Researcher: The target is a SKP1-like protein from Pentapetalae: MSSTRKITLKSSDGETFEVDEAVALESQTIKHMIEDDCADSGIPLPNVTSKILAKVIEYCKKHVDAAAAEEKPNEDELKSWDSEFVKVDQATLFDLILAANYLNIKNLLDLTCQTVADMIKGKTPEEIRKTFNIKNDFSPEEEEEVRRENQWAFE

The starting design is an 87-residue minibinder: QEYFFFNEYYYDPEYSYIKRALLAIILALKFEVREHFPDIDEKKKKKLLKFLDSLEEKAINGKKSEFPYILEDLEGIIFFLKILESQ

Backbone model:
Amino acid sequence: MSSTRKITLKSSDGETFEVDEAVALESQTIKHMIEDDCADSGIPLPNVTSKILAKVIEYCKKHVDAAAAEEKPNEDELKSWDSEFVKVDQATLFDLILAANYLNIKNLLDLTCQTVADMIKGKTPEEIRKTFNIKNDFSPEEEEEVRRENQWAFE
Amino acid sequence: QEYFFFNEYYYDPEYSYIKRALLAIILALKFEVREHFPDIDEKKKKKLLKFLDSLEEKAINGKKSEFPYILEDLEGIIFFLKILESQ
Repeated sequence: MSSTRKITLKSSDGETFEVDEAVALESQTIKHMIEDDCADSGIPLPNVTSKILAKVIEYCKKHVDAAAAEEKPNEDELKSWDSEFVKVDQATLFDLILAANYLNIKNLLDLTCQTVADMIKGKTPEEIRKTFNIKNDFSPEEEEEVRRENQWAFE
Repeated sequence: QEYFFFNEYYYDPEYSYIKRALLAIILALKFEVREHFPDIDEKKKKKLLKFLDSLEEKAINGKKSEFPYILEDLEGIIFFLKILESQ
């Protein structure tokens, strides 16, 4: 059977996406559903919004097309594309990590996790909060009341 | 159909930004520990990963009041990894 079969994916907010089977197979979660013949009416992805699913599909399609090319793609070109792909706001980056983990897309998970890990290396707690736009939702009084200080870093 | 959701990943778009950020940071730190600290002894690596697993569970199931402590613990892990890099 050729790889021209289309797989329908349905995002959490109700949008449908039709993708080539080869693109869908980049997700081990979706691959399992296809192999069990559970894709005929579309595969619901209740934990992935249409915005994030579109980004995931973009990544998977790029890598499928690169792998299918008769000429070996320049590894630096694909690496540069990946680097540009993750230049997104922090909320999108976090959601891509969570989606890649949910969908079991190892290369996307590795890329996005490495991106966040690189952003936090060598930073102080305050710098991390600024980098990721994480703010303390507690008043100083609440923070002092519930603060824990005896959780020990591993030696 | 049911096993679409069988994996142990607990992402929900209805989670607050802080909760999603904590979960994503925890996953990134697990990746960093597994892939980029080959010199950490295996007993310490397992202990660190188990600690990250416990923080993940707290982030999924915990109250809003626990999120600052989870972040503080993650910052401690980041500081510990920074010390290891300098060795």

Where does it sit?

Modeller: Binder helix 2 lies along a largely hydrophobic surface that includes target F94, I97, C113 and V116. Helices 3 and 4 reach toward the target's C-terminal region, and salt bridges form with target D95, K121 and R129. All structures and binding outcomes here are computed, not measured. Each variant is compared with the parent sequence, the best design so far.

Researcher: What is the predicted effect of the binder replacements F5Y and K82N?

Modeller: Positive. On helix 4, K82 rests against target G122, whereas N82 hydrogen-bonds to the backbone of target K123, a job suited to a short amide. Loop residue 5 moves from target P46 to M33. The pose also shifts, so neither replacement can take sole credit. Both enter the parent sequence.

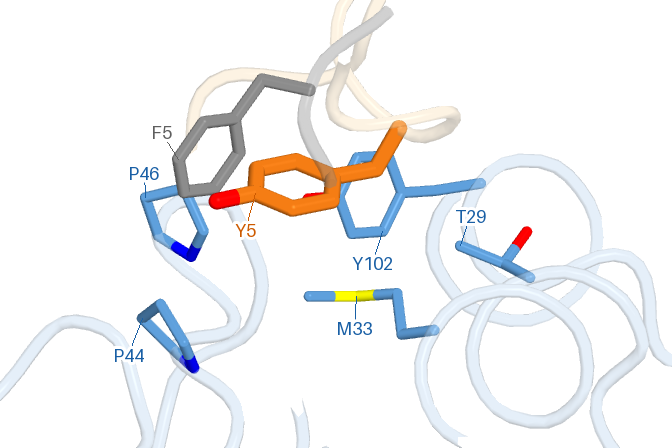
F5Y near target M33 and P46, with the old side chain gray, the new one orange and target residues blue. Only one of the repeated predictions is pictured each time, with dashes for its possible hydrogen bonds; the description keeps to bonds found in a majority of the models.

Researcher: Would you class Q1I with A24R as enhancing, neutral or detrimental?

Modeller: Strongly detrimental in the prediction, which yields no reliable complex. Q1 has no steady contact to lose, but A24, on helix 2, fits against target F94 and I97. A long, charged arginine probably cannot fit that hydrophobic spot, though it is not tested alone.

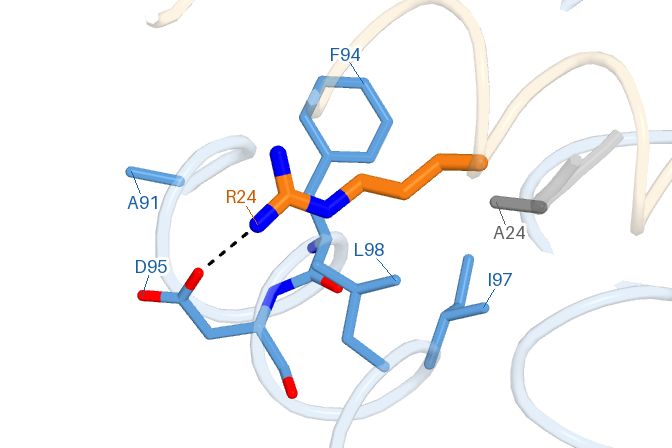
A24R with target F94, I97 and L98.

Researcher: After E75K and N82Q, how well does the binder bind?

Modeller: Probably far less well, and the model cannot place it with confidence. In the parent sequence, E75 on helix 4 touches target P125 and forms a salt bridge with target R129. Lysine would set positive against positive, the likelier problem, although N82Q also lengthens the amide that bonds to the target backbone.

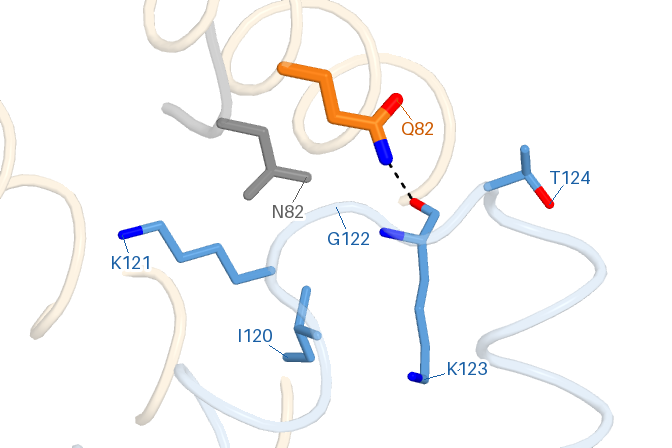
N82Q beside target G122 and K123.

Researcher: Would a variant with Y17M, A28L, F31W and E85M bind better or worse?

Modeller: Worse, by prediction. On helix 2, M17 lacks the tyrosine's packing on target F94 and its hydrogen bond to the backbone of target F132. On helix 4, M85 gives up a salt bridge to target K121. The larger L28 adds target A117 and W31 hydrogen-bonds to target D110, but the pose shifts and binder E32 and H36 lose packing. The new contacts apparently fail to cover the losses.

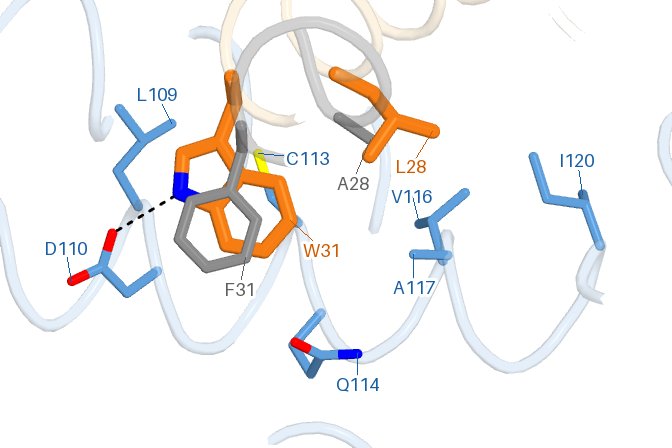
F31W and A28L among target D110, C113, V116 and A117.

Researcher: Will the target be bound less tightly after G76Q and F79E?

Modeller: No, more tightly, the model predicts. Neither original helix 4 residue has a steady target contact. Q76 now reaches across to hydrogen-bond with target R148, while E79 just grazes target P125. Polar side chains plausibly suit this arginine-rich region, though their shares cannot be separated. Both are carried forward.

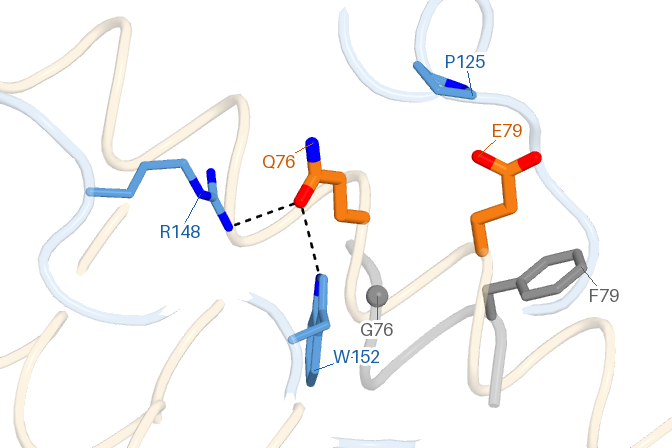
G76Q and F79E near target P125, R148 and W152.

Researcher: Do A21H and E66W give better affinity than the parent sequence has?

Modeller: No, poorer predicted affinity. H21 keeps the alanine's contact with target F94 and adds F132, and W66 on helix 4 finds target V146. But the pose moves, and binder Y17 loses both its packing and its hydrogen bond. Histidine may be crowding Y17, one helical turn away.

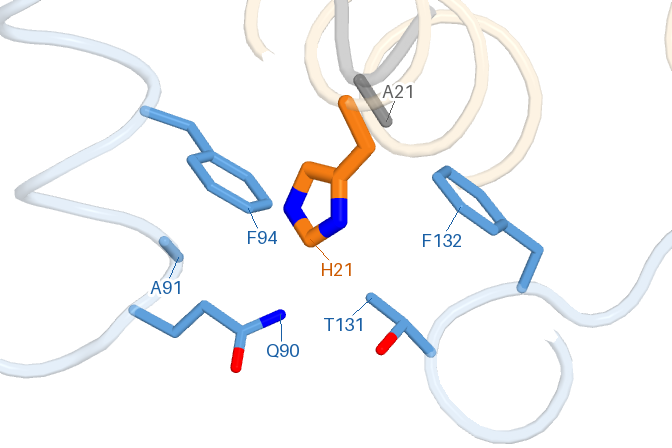
A21H beside target A91, F94 and F132.

Researcher: What effect do Y9L and A28Y have on binding?

Modeller: A negative one, as modelled. On helix 1, L9 loses the tyrosine's contact with target N101. Y28 reaches beyond target C113 and V116 to A117 and I120, yet the pose shifts, binder F31 and H36 lose contacts with target Q114, and binder E32 leaves target A117. As with leucine, bulk at 28 may push this end of helix 2 away.

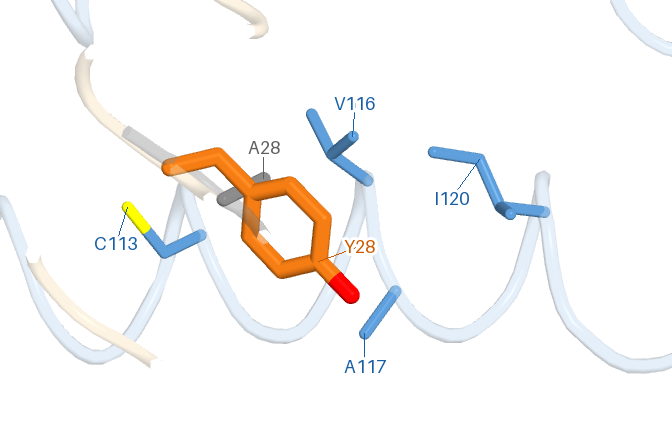
A28Y against target C113, V116, A117 and I120.

Researcher: How would you classify Q76M with I78L?

Modeller: Detrimental to computed affinity. Methionine cannot replace the hydrogen bond from Q76 to target R148, and only brushes target N150. L78 meets target I120 and I128 just as isoleucine does. The lost polar contact is the more visible explanation, but leucine's different shape could matter too.

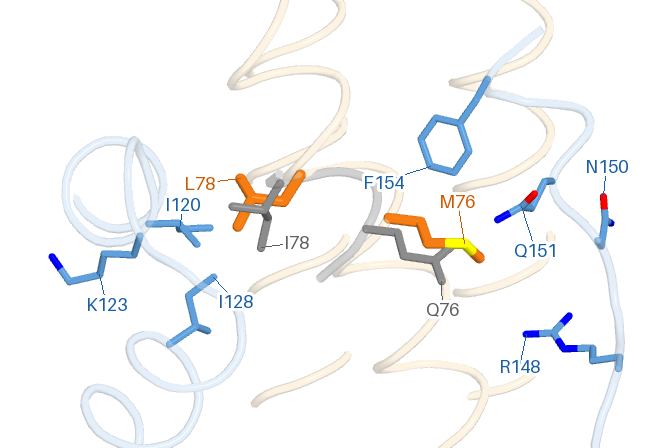
I78L and Q76M with target I120, I128, R148 and N150.

Researcher: How well does it bind with I18P, L27E, E66M and I77V?

Modeller: Probably much less well. Helix 2 loses the packing of I18 on target I134 and of L27 on target I97 and N101. Proline can distort a helix, and glutamate is a poor partner for a hydrophobic surface. In the shifted pose, M66 gains target F138 and V146 and V77 gains target W152, apparently too little to compensate.

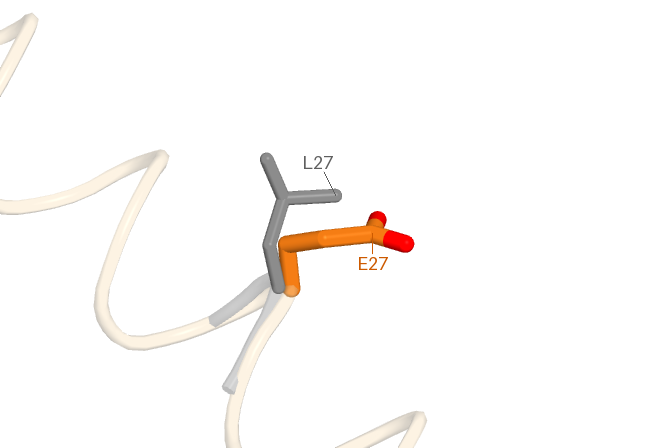
L27E, with the old binder laid onto the new pose and no target residue close enough to draw.

Researcher: Would the R20Q and L48K variant bind better or worse?

Modeller: Far worse, according to the prediction. On helix 2, Q20 still touches target L98 but, being uncharged, loses the arginine's salt bridge to target D95. On helix 3, K48 abandons the leucine's packing on target F154. Either loss could account for the drop, and the pose shifts as well.

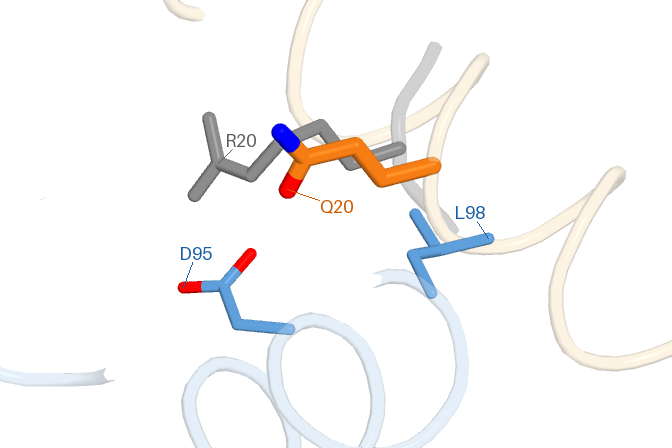
R20Q with target D95 and L98.

Researcher: Is the target held less tightly after Y9N and E32Q?

Modeller: No, about equally tightly in the model, so the parent sequence stays. N9 only skims target N101. Q32, on helix 2, keeps target A117 but loses the salt bridge to target K121. Neither the ring nor that bridge seems essential, which points toward A28Y as the trouble in the Y9L variant.

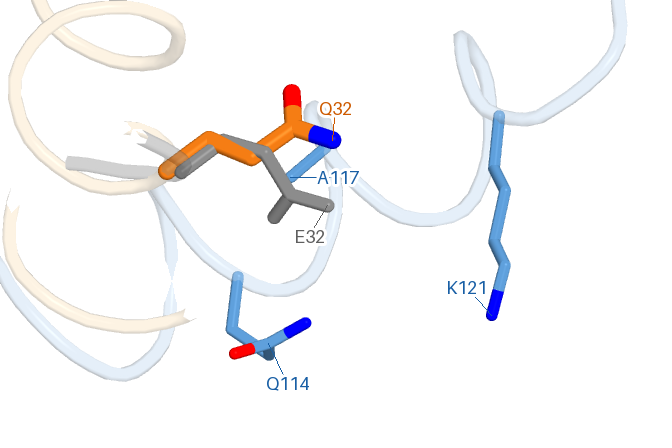
E32Q near target Q114, A117 and K121.

Researcher: Do Y3M, I25M, E72V and D73S improve affinity?

Modeller: Yes, predicted affinity is better. On helix 4, E72 and D73 scarcely reach the target, whereas V72 packs against target E143 and V146, and S73 hydrogen-bonds to target N150. The pose adjusts, and binder Y69 also bonds to that asparagine. M25, on helix 2, keeps target F132 but loses I120, and loop residue 3 has no steady contact either way. Shedding acidic side chains near target E143 may help helix 4 settle, though no replacement is isolated. All four join the parent sequence.

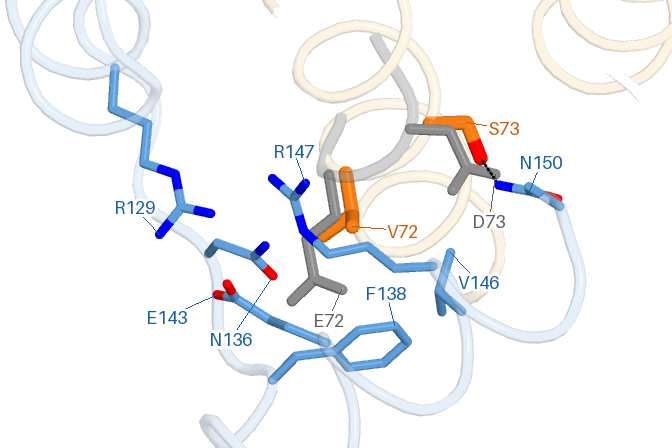
E72V and D73S with target R129, E143, V146 and N150.

Researcher: What do L27F and N82Q do to predicted binding?

Modeller: Neutral, and neither is kept. F27 retains target I97 and N101 and adds L98. Q82 keeps the backbone hydrogen bond to target K123 but loses target G122. A gain and a loss might cancel, but glutamine looks tolerable here, strengthening the suspicion that E75K caused the earlier collapse.

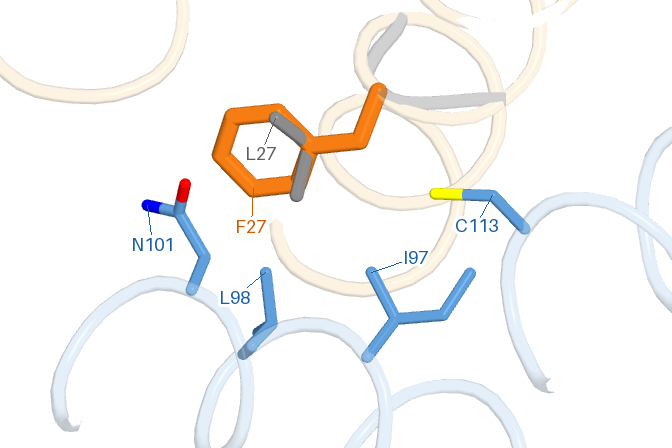
L27F against target I97, L98 and N101.

Researcher: Are K44I and F51L enhancing, neutral or detrimental?

Modeller: Neutral in the model, so the parent sequence is unchanged. Both lie on helix 3. I44 rests on target E155, which lysine hardly reaches. L51 covers target N150, W152, A153 and F154 just as phenylalanine does, suggesting that this position does not need an aromatic ring.

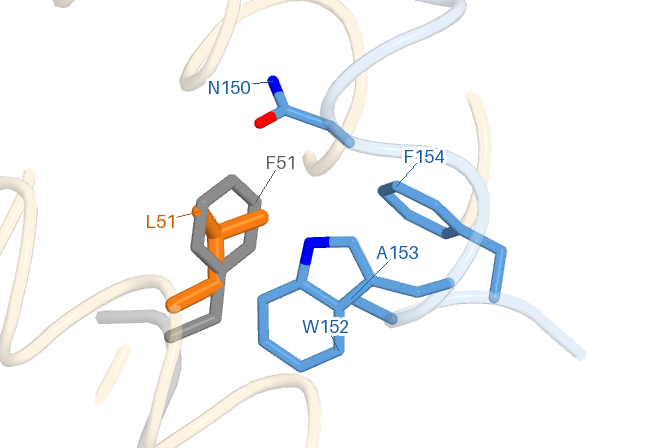
F51L beside target N150, W152, A153 and F154.

Researcher: After A21D, F31K, F51L and L71D, how well does it bind?

Modeller: Probably less well. D21 puts a charge against target F94, and binder Y17 again loses its packing and hydrogen bond, as it does with H21. K31 loses the phenylalanine's contact with target Q114. On helix 4, D71 gains a hydrogen bond to target N136 but leaves target R129. L51 keeps its contacts and seems tolerated with K44I, so the new charges are the likelier cause.

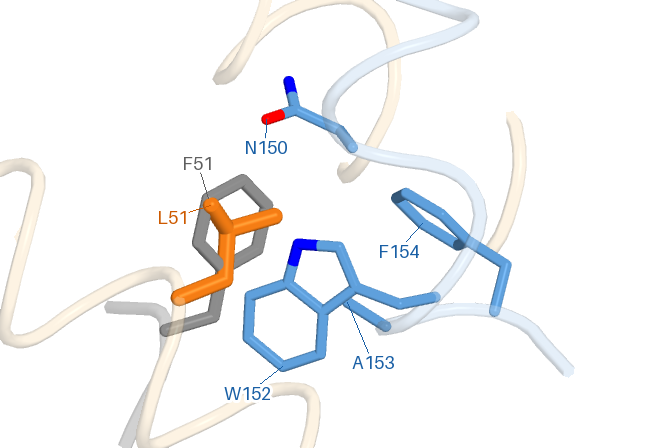
F51L with target N150, W152, A153 and F154.

Researcher: Which design comes out best overall?

Modeller: The one carrying Y3M, F5Y, I25M, E72V, D73S, G76Q, F79E and K82N. It is predicted to bind far better than the starting design, with a confidently modelled interface.

Its sequence is: QEMFYFNEYYYDPEYSYIKRALLAMILALKFEVREHFPDIDEKKKKKLLKFLDSLEEKAINGKKSEFPYILVSLEQIIEFLNILESQ

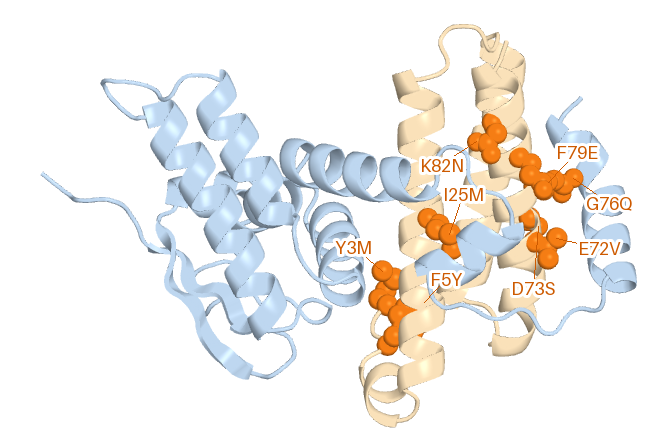
The final complex, with the target pale blue, the binder pale orange and side chains that differ from the start as orange spheres.

Researcher: What does this target want from a binder?

Modeller: The predictions favor a close-fitting helix 2: small residues at 21, 24 and 28 against target F94, C113 and V116, tyrosine at 17, and hydrophobic side chains at 27 and 31. They also favor complementary charges, with binder R20 facing target D95 and binder E75 facing target R129.

On helix 4, they favor hydrophobic V72 and I78, plus hydrogen-bonding side chains at 69, 73, 76 and 82. In the final model, the first three bond to target N150, N82 bonds to the target backbone, and E79 pairs with target R147. On helix 3, hydrophobic residues at 48 and 51 appear to suit the patch around target F154.

They disfavor bulk at the three alanines, proline within helix 2, charges on hydrophobic surfaces, and removing the charge pairs at 20 or 75. Because every variant combines replacements, each of these preferences remains an inference.